Side-chain swaps in an antibody Fv modelled against citrate lyase acyl carrier protein 2

The target is citrate lyase acyl carrier protein 2 from Enterobacteriaceae: MKIIKDALAGTLESSDVMIRIGPSSEPGIRLELESLVKQQFGAAIEQVVRETLAKLGVERALVSVDDKGALECILRARVQAAALRAAEQTEIQWSAL

The starting Fv, numbered sequentially along each chain, is: VH: QVQLVQSGAEVKKPGSSVKVSCKASGGSISIGAISWVRQAPGQGLEWMGWIVPSYGAINYAQKFQGRVIITADESSNTAYMELNSLKSEDTAVYYCAKELNNDDDDYTFSFGGDLSIWGQGTMVTVSS VL: DIVLTQTPLSLPVSLGDQASISCRSSQSNSEFSWSNPLHWYLQKPGQSPKLLIYKTSNRFSGVPDRFSGSGSGTDFTLKISRVEAEDLGVYFCSQFKFTTSITFGAGTKLELK

Computed backbone of the complex, before any changes:
């Protein structure tokens, strides 16, 4: 899956997360994270983001995460939605969840 | 093109409240971020807060937290800024401003804080 | 919060001069173009601010090519290659912190000598 444009998913409401994904000129996933629980869960949040993108076959992207205490399932769903929008995909790959 | 038209000038007493309206035409108020920015006479620009109605998101500058309420009404295509407990230091021109949205849906807009569309401003004078 | 320091605060010029306005940010520019992008506005007397340059160097629609923006890290510059009468007014830099806040510089008044 190739990221070809900037896209957003999620909200800034309590217990949600906002994800922004855009194209990168360099290989790999570049990640910026803000979280209400960054000290305790920042590494876990980052791992979920990277795993989700890896399952979708995203090899290069810029990713910003603004977490307001989202559950892991919400975080995965928002990452998937943002990636699909940024790749202009309309079909959900349920096996990659 | 999207245009923003604000409500008229107001004169207020200290301790009262003001609610300024910002009506959009040529586009939806609910798509993208809308910011409120004020300018005291002879002074610079001061950001007060933003709302993203389609994302259900609001954030206020810390200076105004607890005194400012920003809302949007999609049915009237209008955003509002209410400032409570007015002081003489709140005498300013109040602007609403927003980014242009791209041709894609609201999920692909730039959220970059580049305020390309400004209302005409609303003078609020706070005097005893 | 981001703090923006503009210099100079006042810039007297003659028509036809080159002009250069500096904006220094208290926070380093992100690797990502969207995380803390920097913008420039012109406010003419009695008018609302108008966007000139967005994301450091992109001219907004209708802005003459005599305006250019540059910079990286914490240091940003707006240049006007030949000042015209319609360019007089107050210039503000602005920086967005993704999903959080917008900050404005104190402004630079471009005025005739």
């Amino acid at each position: 899956m190739k990221i070809i444009k900037d896209a957003l998913a999620g909200t800034l409401e309590s217990s949600d997360v906002m994800i922004r994904i855009g194209p990168s000129s360099e290989p790999g996933i570049r990640l910026e994270l803000e979280s209400l629980v960054k000290q305790q869960f920042g590494a876990a949040i980052e791992q979920v983001v990277r795993e989700t993108l890896a399952k979708l076959g995203v090899e290069r992207a810029l990713v910003s995460v603004d977490d307001k205490g989202a559950l892991e399932c919400i975080l995965r769903a928002r990452v998937q939605a943002a990636a699909l929008r940024a790749a202009e995909q309309t079909e959900i790959q349920w096996s990659a969840l | 093109q999207v245009q923003l038209v604000q409500s008229g000038a107001e004169v207020k007493k200290p301790g009262s409240s003001v609610k300024v309206s910002c009506k959009a035409s040529g586009g939806s108020i609910s798509i993208g971020a809308i910011s409120w920015v004020r300018q005291a006479p002879g002074q610079g620009l001061e950001w007060m807060g933003w709302i993203v109605p389609s994302y259900g998101a609001i954030n206020y500058a810390q200076k105004f937290q607890g005194r400012v309420i920003i809302t949007a009404d999609e049915s009237s295509n209008t955003a509002y800024m209410e400032l409570n407990s007015l002081k003489s230091e709140d005498t300013a021109v109040y602007y609403c401003a927003k980014e242009l949205n791209n041709d894609d849906d609201d999920y692909t807009f730039s959220f970059g804080g580049d305020l390309s569309i400004w209302g005409q401003g609303t003078m609020v004078t706070v005097s005893s | 919060d981001i703090v923006l320091t503009q210099t100079p605060l006042s810039l007297p010029v003659s028509l036809g001069d080159q002009a250069s306005i500096s904006c220094r940010s208290s926070q380093s520019n992100s690797e990502f173009s969207w995380s803390n992008p920097l913008h420039w506005y012109l406010q003419k007397p009695g008018q609302s601010p108008k966007l000139l340059i967005y994301k450091t160097s992109n001219r907004f629609s209708g802005v003459p090519d005599r305006f250019s923006g540059s910079g990286s890290g914490t240091d940003f510059t707006l240049k006007i290659s030949r000042v015209e009468a319609e360019d007089l007014g107050v210039y503000f830099c602005s920086q967005f912190k993704f999903t959080t806040s917008i900050t404005f510089g104190a402004g630079t008044k471009l005025e005739l000598k």

All structures and binding outcomes here are computed predictions, and none has been checked by experiment.

Trial 1. Heavy I58V shortens a CDR-H2 residue that makes no lasting contact with the target. In simulations of the complex, the variant is predicted to bind about as favorably as the parent sequence, which is retained. Heavy V58 also stays clear of the target, which probably explains why the missing methyl group matters little, although light F98 loses its contact with target L8.

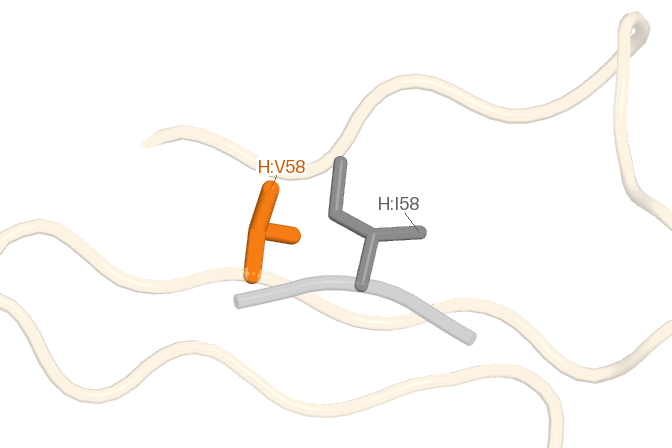
Heavy I58V, with the old side chain in gray and the new one in orange; target residues, blue in these close-ups, are too distant to appear here. Dashes in these pictures mark polar contacts in a single prediction; only those that persist from model to model count as bonds in the text.

Trial 2. Light T100K replaces a CDR-L3 threonine that does not engage the target. The swap yields a tighter predicted binder and is carried forward. Light K100 forms a salt bridge with target D66, and heavy F111 gains contact with target M18. The longer, positive side chain reaches a carboxylate that threonine did not, which apparently outweighs the nearby like charge of target K68.

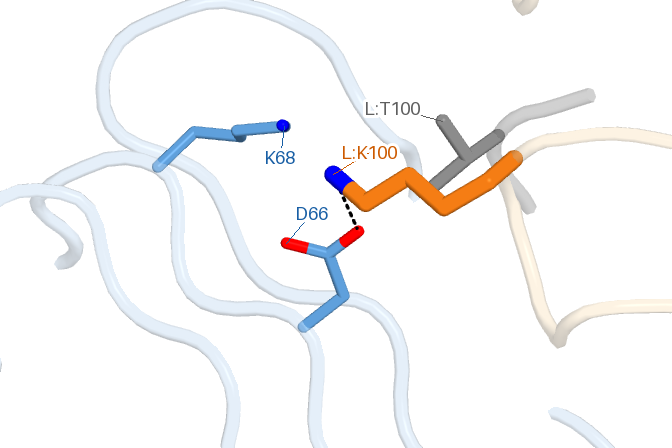
Light T100K with target D66 and K68.

Trial 3. Heavy S110K, heavy F111L and light F32K are made together. In CDR-H3, heavy S110 touches target D6, heavy F111 touches target L8 and M18, and both have backbone hydrogen bonds to target R20. In CDR-L1, light F32 lies against target R30, L31, E32 and L62. Predicted binding goes down relative to the parent sequence, and the swaps are dropped. Heavy K110 retains only target D6, heavy L111 only target L8, and light K32 disengages. The lost aromatic packing and hydrogen bonds are plausible causes, but their shares cannot be separated.

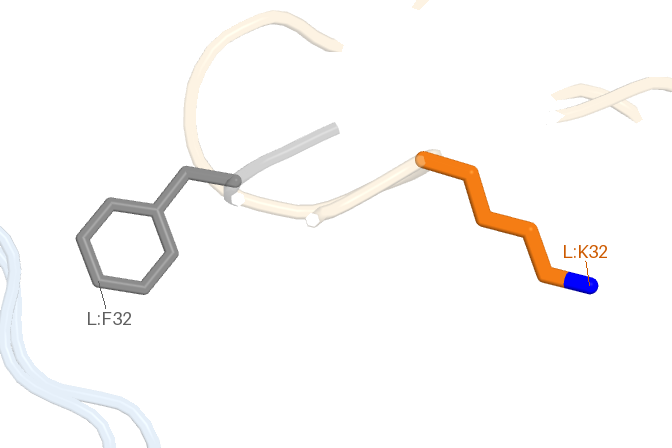
Light F32K, with the old binder laid onto the new pose and no target residue near enough to draw.

Trial 4. Heavy A57R enlarges a CDR-H2 alanine that rests against target L12. The modelled variant associates less readily than the parent sequence and is set aside. Heavy R57 still meets target L12, but heavy Y55 loses target L8 and heavy S110 loses target D6. A long, charged side chain adds no new partner here and may disturb the surrounding fit.

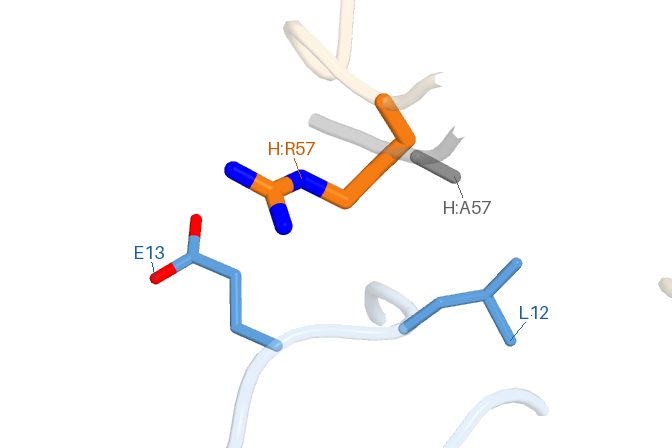
Heavy A57R with target L12 and E13.

Trial 5. Light S33Y places an aromatic ring at a CDR-L1 position with no persistent target contact. Predicted binding strength seems higher than for the parent sequence, and the swap is kept. Light Y33 lies against target D6 and L62 and hydrogen-bonds to the aspartate, while light W34 gains a hydrogen bond to target S64. Filling this space seems to repay the losses elsewhere: heavy S110 and light K55 part from target D6, and light F98 from target S64.

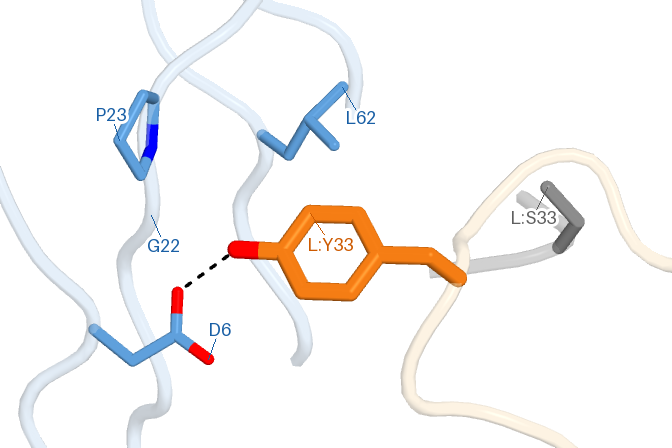
Light S33Y with target D6, G22, P23 and L62.

Trial 6. Heavy F111L, now alone, replaces the phenylalanine that touches target M18 and has a backbone hydrogen bond to target R20. Carrying it, the binder is expected to attach less firmly, so the parent sequence stands. Heavy L111 only grazes target R20. With the surrounding residues as they are, leucine seems unable to hold the loop where the hydrogen bond can form.

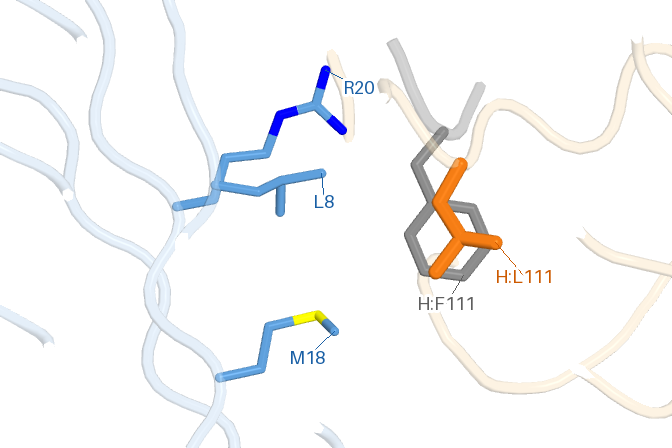
Heavy F111L with target L8, M18 and R20.

Trial 7. Heavy F111Y adds a hydroxyl to the same ring, which meets target M18 while the backbone bonds to target R20. In simulations, this variant is predicted to bind less favorably than the parent sequence and is discarded. Heavy Y111 touches target L8 instead, and the backbone hydrogen bonds to target R20 from both heavy 110 and 111 disappear. Aromatic character alone is apparently insufficient, and the hydroxyl may displace the loop.

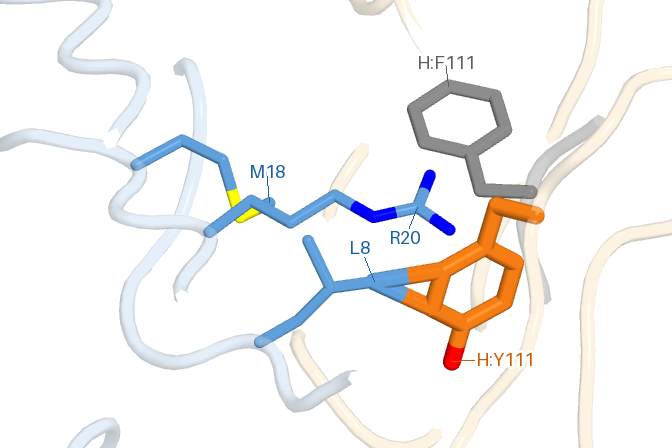
Heavy F111Y with target L8, M18 and R20.

Trial 8. Light Y33E replaces the tyrosine that contacts target L62 and hydrogen-bonds to target D6. The swap yields a looser predicted binder and is not kept. Light E33 finds no stable partner, probably because a carboxylate suits neither the leucine nor the aspartate. Light W34 trades its hydrogen bond to target S64 for bonds to target D6 and R20, light K55 regains a salt bridge with target D6, and light F32 loses target V63.

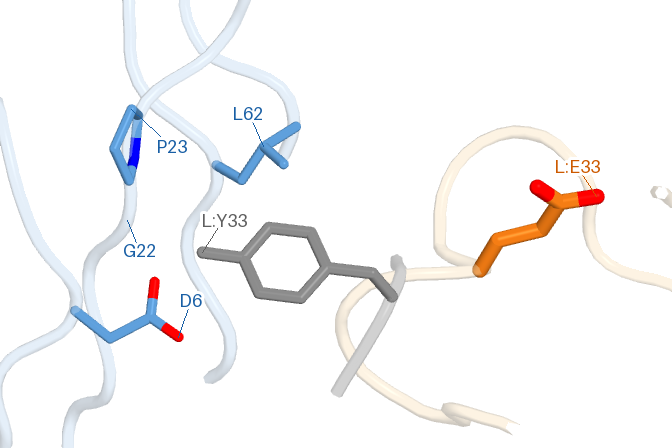
Light Y33E with target D6, G22, P23 and L62.

Trial 9. Heavy G56D and heavy F109L alter a CDR-H2 glycine that skims target L12 and E13 and a CDR-H3 phenylalanine that skims target L8. Predicted binding is essentially flat relative to the parent sequence, which remains in place. Heavy L109 settles against target L8, while heavy D56 meets the like charge of target E13. Better packing and repulsion may cancel, or both effects may be small.

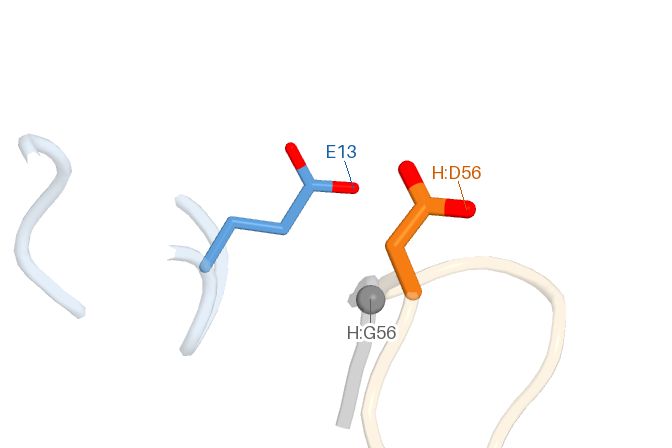
Heavy G56D with target E13.

Trial 10. Heavy F109L, heavy F111L and light S35N are combined. Beforehand, heavy F109 brushes target L8, heavy F111 touches target M18 and bonds through its backbone to target R20, and light S35 in CDR-L1 hydrogen-bonds to target E32. The modelled variant associates more readily than the parent sequence, and all three swaps are carried forward. The pose shifts, and heavy L109 nestles against target D6, A7, L8 and R20. Heavy L111 keeps the backbone bond to target R20, though heavy S110 loses its own, and light N35 preserves the bond to target E32. Heavy W50 takes over target M18 from heavy Y55, which gains target R85, and heavy N59 reaches target L12. Since heavy F111L alone is unfavorable, the gain probably depends on the new seating of the combination.

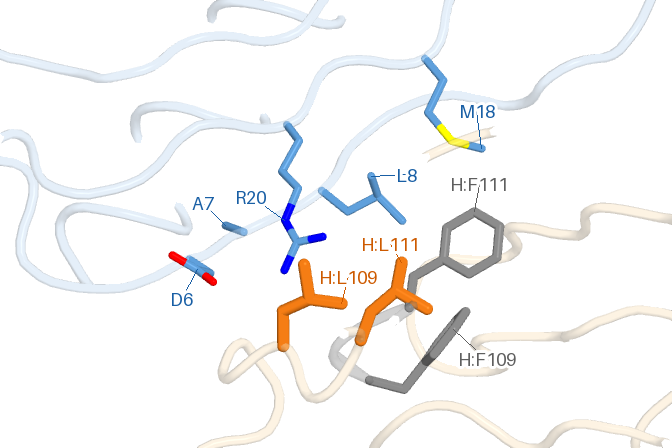
Heavy F109L and F111L with target D6, A7, L8, M18 and R20.

Trial 11. Heavy Y107D and light Y33P replace two tyrosines. The first, in CDR-H3, lies against target K5 and R85, and the second touches target L62 and hydrogen-bonds to target D6. Computed binding strength seems higher than for the parent sequence, and both swaps are adopted. Heavy D107 forms a salt bridge with target K5, while light P33 keeps the nonpolar contact with target L62. Light K100 gains a salt bridge with target E34, and heavy D105 no longer sits near the like charge of target E88. Better charge pairing and a stiffer CDR-L1 could both contribute, but neither swap is tested alone.

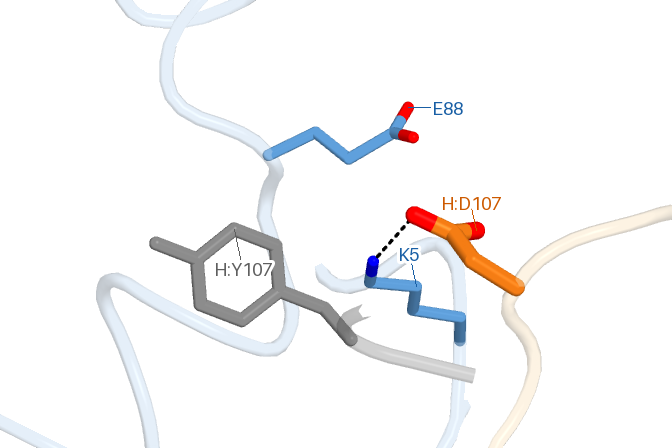
Heavy Y107D with target K5 and E88, the old binder laid onto the new pose.

Trial 12. Heavy L109V shortens the leucine that fits against target D6, A7, L8 and R20. Carrying it, the binder is predicted to attach far less firmly, and leucine stays. Heavy V109 only brushes target D6 and L8. Heavy Y55 loses target A7 and light K100 packs less against target E34, although heavy T108 gains target K5. Valine branches close to the backbone and probably lacks the reach to fill this site.

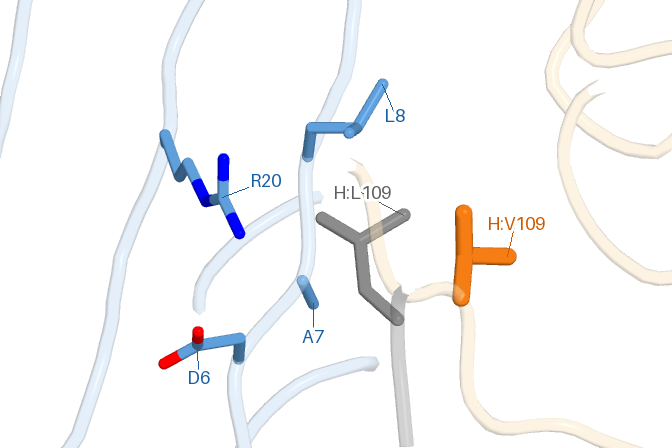
Heavy L109V with target D6, A7, L8 and R20.

Trial 13. Light W34N and light F98M replace two aromatic residues. Light W34 in CDR-L1 covers target D6, R20, I21, G22, L62 and S64 and hydrogen-bonds to the serine, while light F98 in CDR-L3 covers target L8, M18, R20 and S64. In simulations, the variant is predicted to bind far less favorably than the parent sequence and is rejected. It cannot be placed reliably on the target, so its contacts are unknown. Removing both broad rings likely strips out the core of the interface, though their separate costs are unresolved.

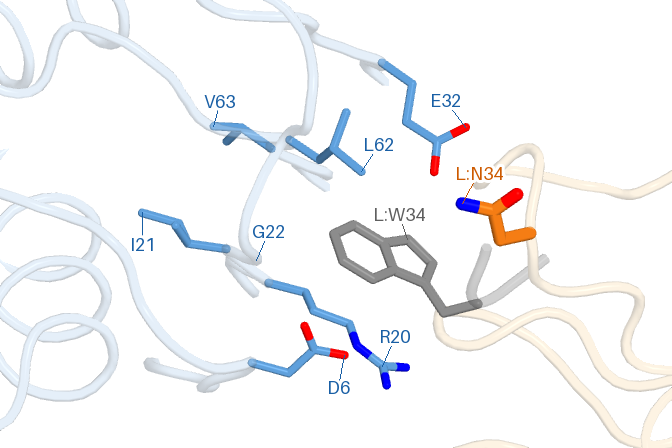
Light W34N laid onto the earlier design's pose, with target D6, R20, I21, G22, E32, L62 and V63.

Trial 14. Heavy G56V adds a side chain to the CDR-H2 glycine, which now just grazes target T11. The swap yields a predicted binder roughly equivalent to the parent sequence and is not adopted. Heavy V56 makes no sustained target contact, suggesting a peripheral position with room to spare.

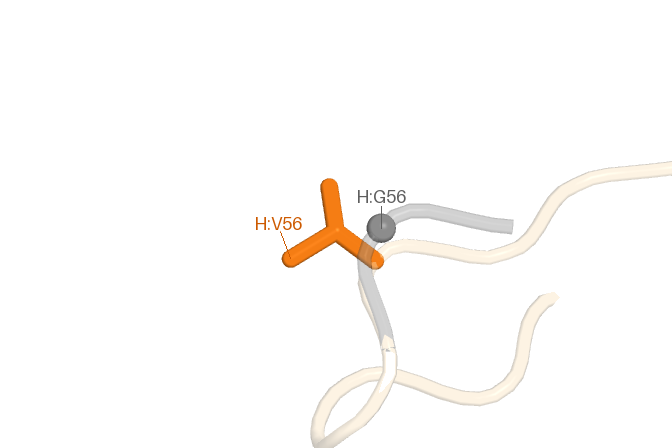
Heavy G56V, with no target residue near enough to draw.

Trial 15. Heavy A33G removes the methyl group from a CDR-H1 residue that does not engage the target. Predicted binding goes sharply down relative to the parent sequence, so alanine is retained. Heavy G33 does not engage the target either, and the contacts leave the result unexplained. Glycine might loosen the loop or remove internal support for its neighbors.

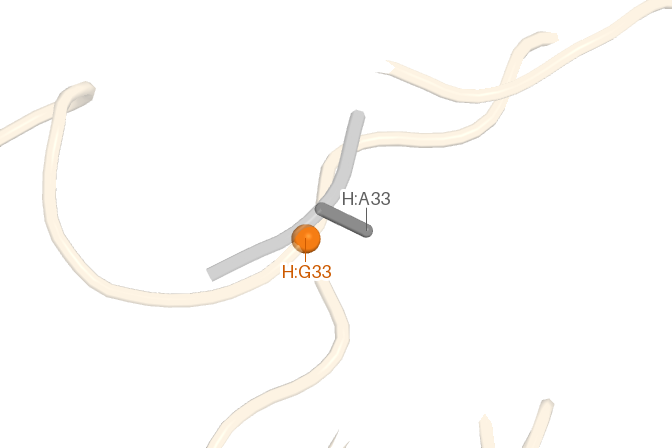
Heavy A33G, with no target residue near enough to draw.

Trial 16. Light N35W and light F98Q replace the asparagine that hydrogen-bonds to target E32 and the phenylalanine lying against target L8, M18, R20 and S64. The modelled variant associates far less readily than the parent sequence, and neither swap is kept. No trustworthy bound arrangement emerges. Tryptophan may crowd a site suited to small polar residues, and glutamine may cover the hydrophobic surface poorly, but either could dominate.

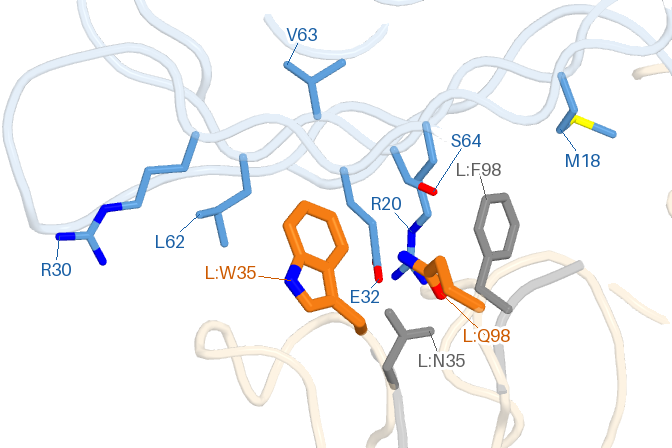
Light F98Q and N35W with target M18, R20, R30, E32, L62, V63 and S64.

Trial 17. Heavy N59V makes a CDR-H2 residue that touches target L12 nonpolar. Predicted binding strength seems level with the parent sequence, which is left unchanged. Heavy V59 meets target L12 and M18, and heavy L111 gains packing against target L8 and R20. Valine suits these hydrophobic neighbors, but the added contacts bring no clear benefit.

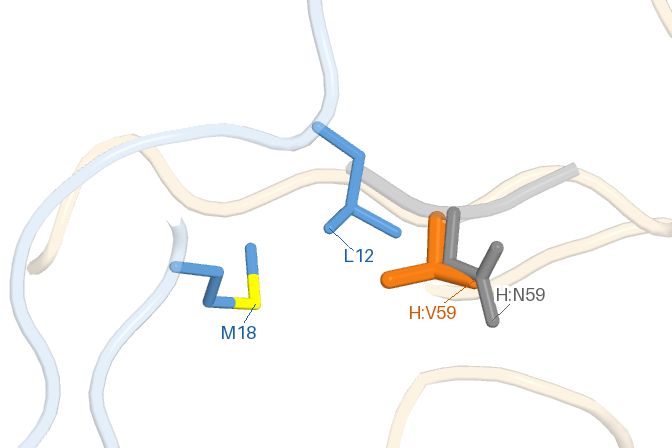
Heavy N59V with target L12 and M18.

The best design comes from trial 11 and differs from the start by heavy Y107D, F109L and F111L and light S33P, S35N and T100K. Its modelled interface is confident, and it is predicted to bind far better than the starting Fv.

Its sequence is: VH: QVQLVQSGAEVKKPGSSVKVSCKASGGSISIGAISWVRQAPGQGLEWMGWIVPSYGAINYAQKFQGRVIITADESSNTAYMELNSLKSEDTAVYYCAKELNNDDDDDTLSLGGDLSIWGQGTMVTVSS VL: DIVLTQTPLSLPVSLGDQASISCRSSQSNSEFPWNNPLHWYLQKPGQSPKLLIYKTSNRFSGVPDRFSGSGSGTDFTLKISRVEAEDLGVYFCSQFKFTKSITFGAGTKLELK

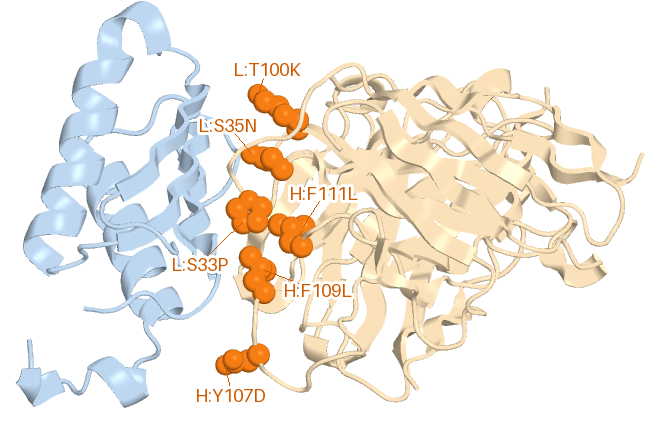
The whole final complex, with the target in pale blue, the binder in pale orange and the side chains that differ from the start as orange spheres.

The predictions favor a binder that covers the target's strands around L8, M18, R20, L62 and S64 with large nonpolar side chains. Light W34 and F98 provide broad aromatic surfaces, light F32 extends toward target R30 and E32, and heavy W50 and Y55 cover target M18 and L8. Heavy 109 favors leucine in the final pose, where leucine at heavy 111 also fits and keeps a backbone hydrogen bond to target R20. Light 33 suits proline or tyrosine against target L62.

Around this core, the favored design matches charges: heavy D107 with target K5, light E31 with target R30, and light K100 with target E34 (target D66 in an earlier design). Small polar residues supply hydrogen bonds, from light 35 to target E32 and from light T99 to target D66. Heavy 56, 58 and 59 tolerate the swaps tried without clear gain.

The predictions argue against swap sets that remove light F32, W34 or F98, and against valine at heavy 109, glutamate at light 33, arginine at heavy 57 and glycine at heavy 33. They also disfavor changing heavy F111 on its own to leucine or tyrosine, since what suits that position appears to depend on the rest of the interface.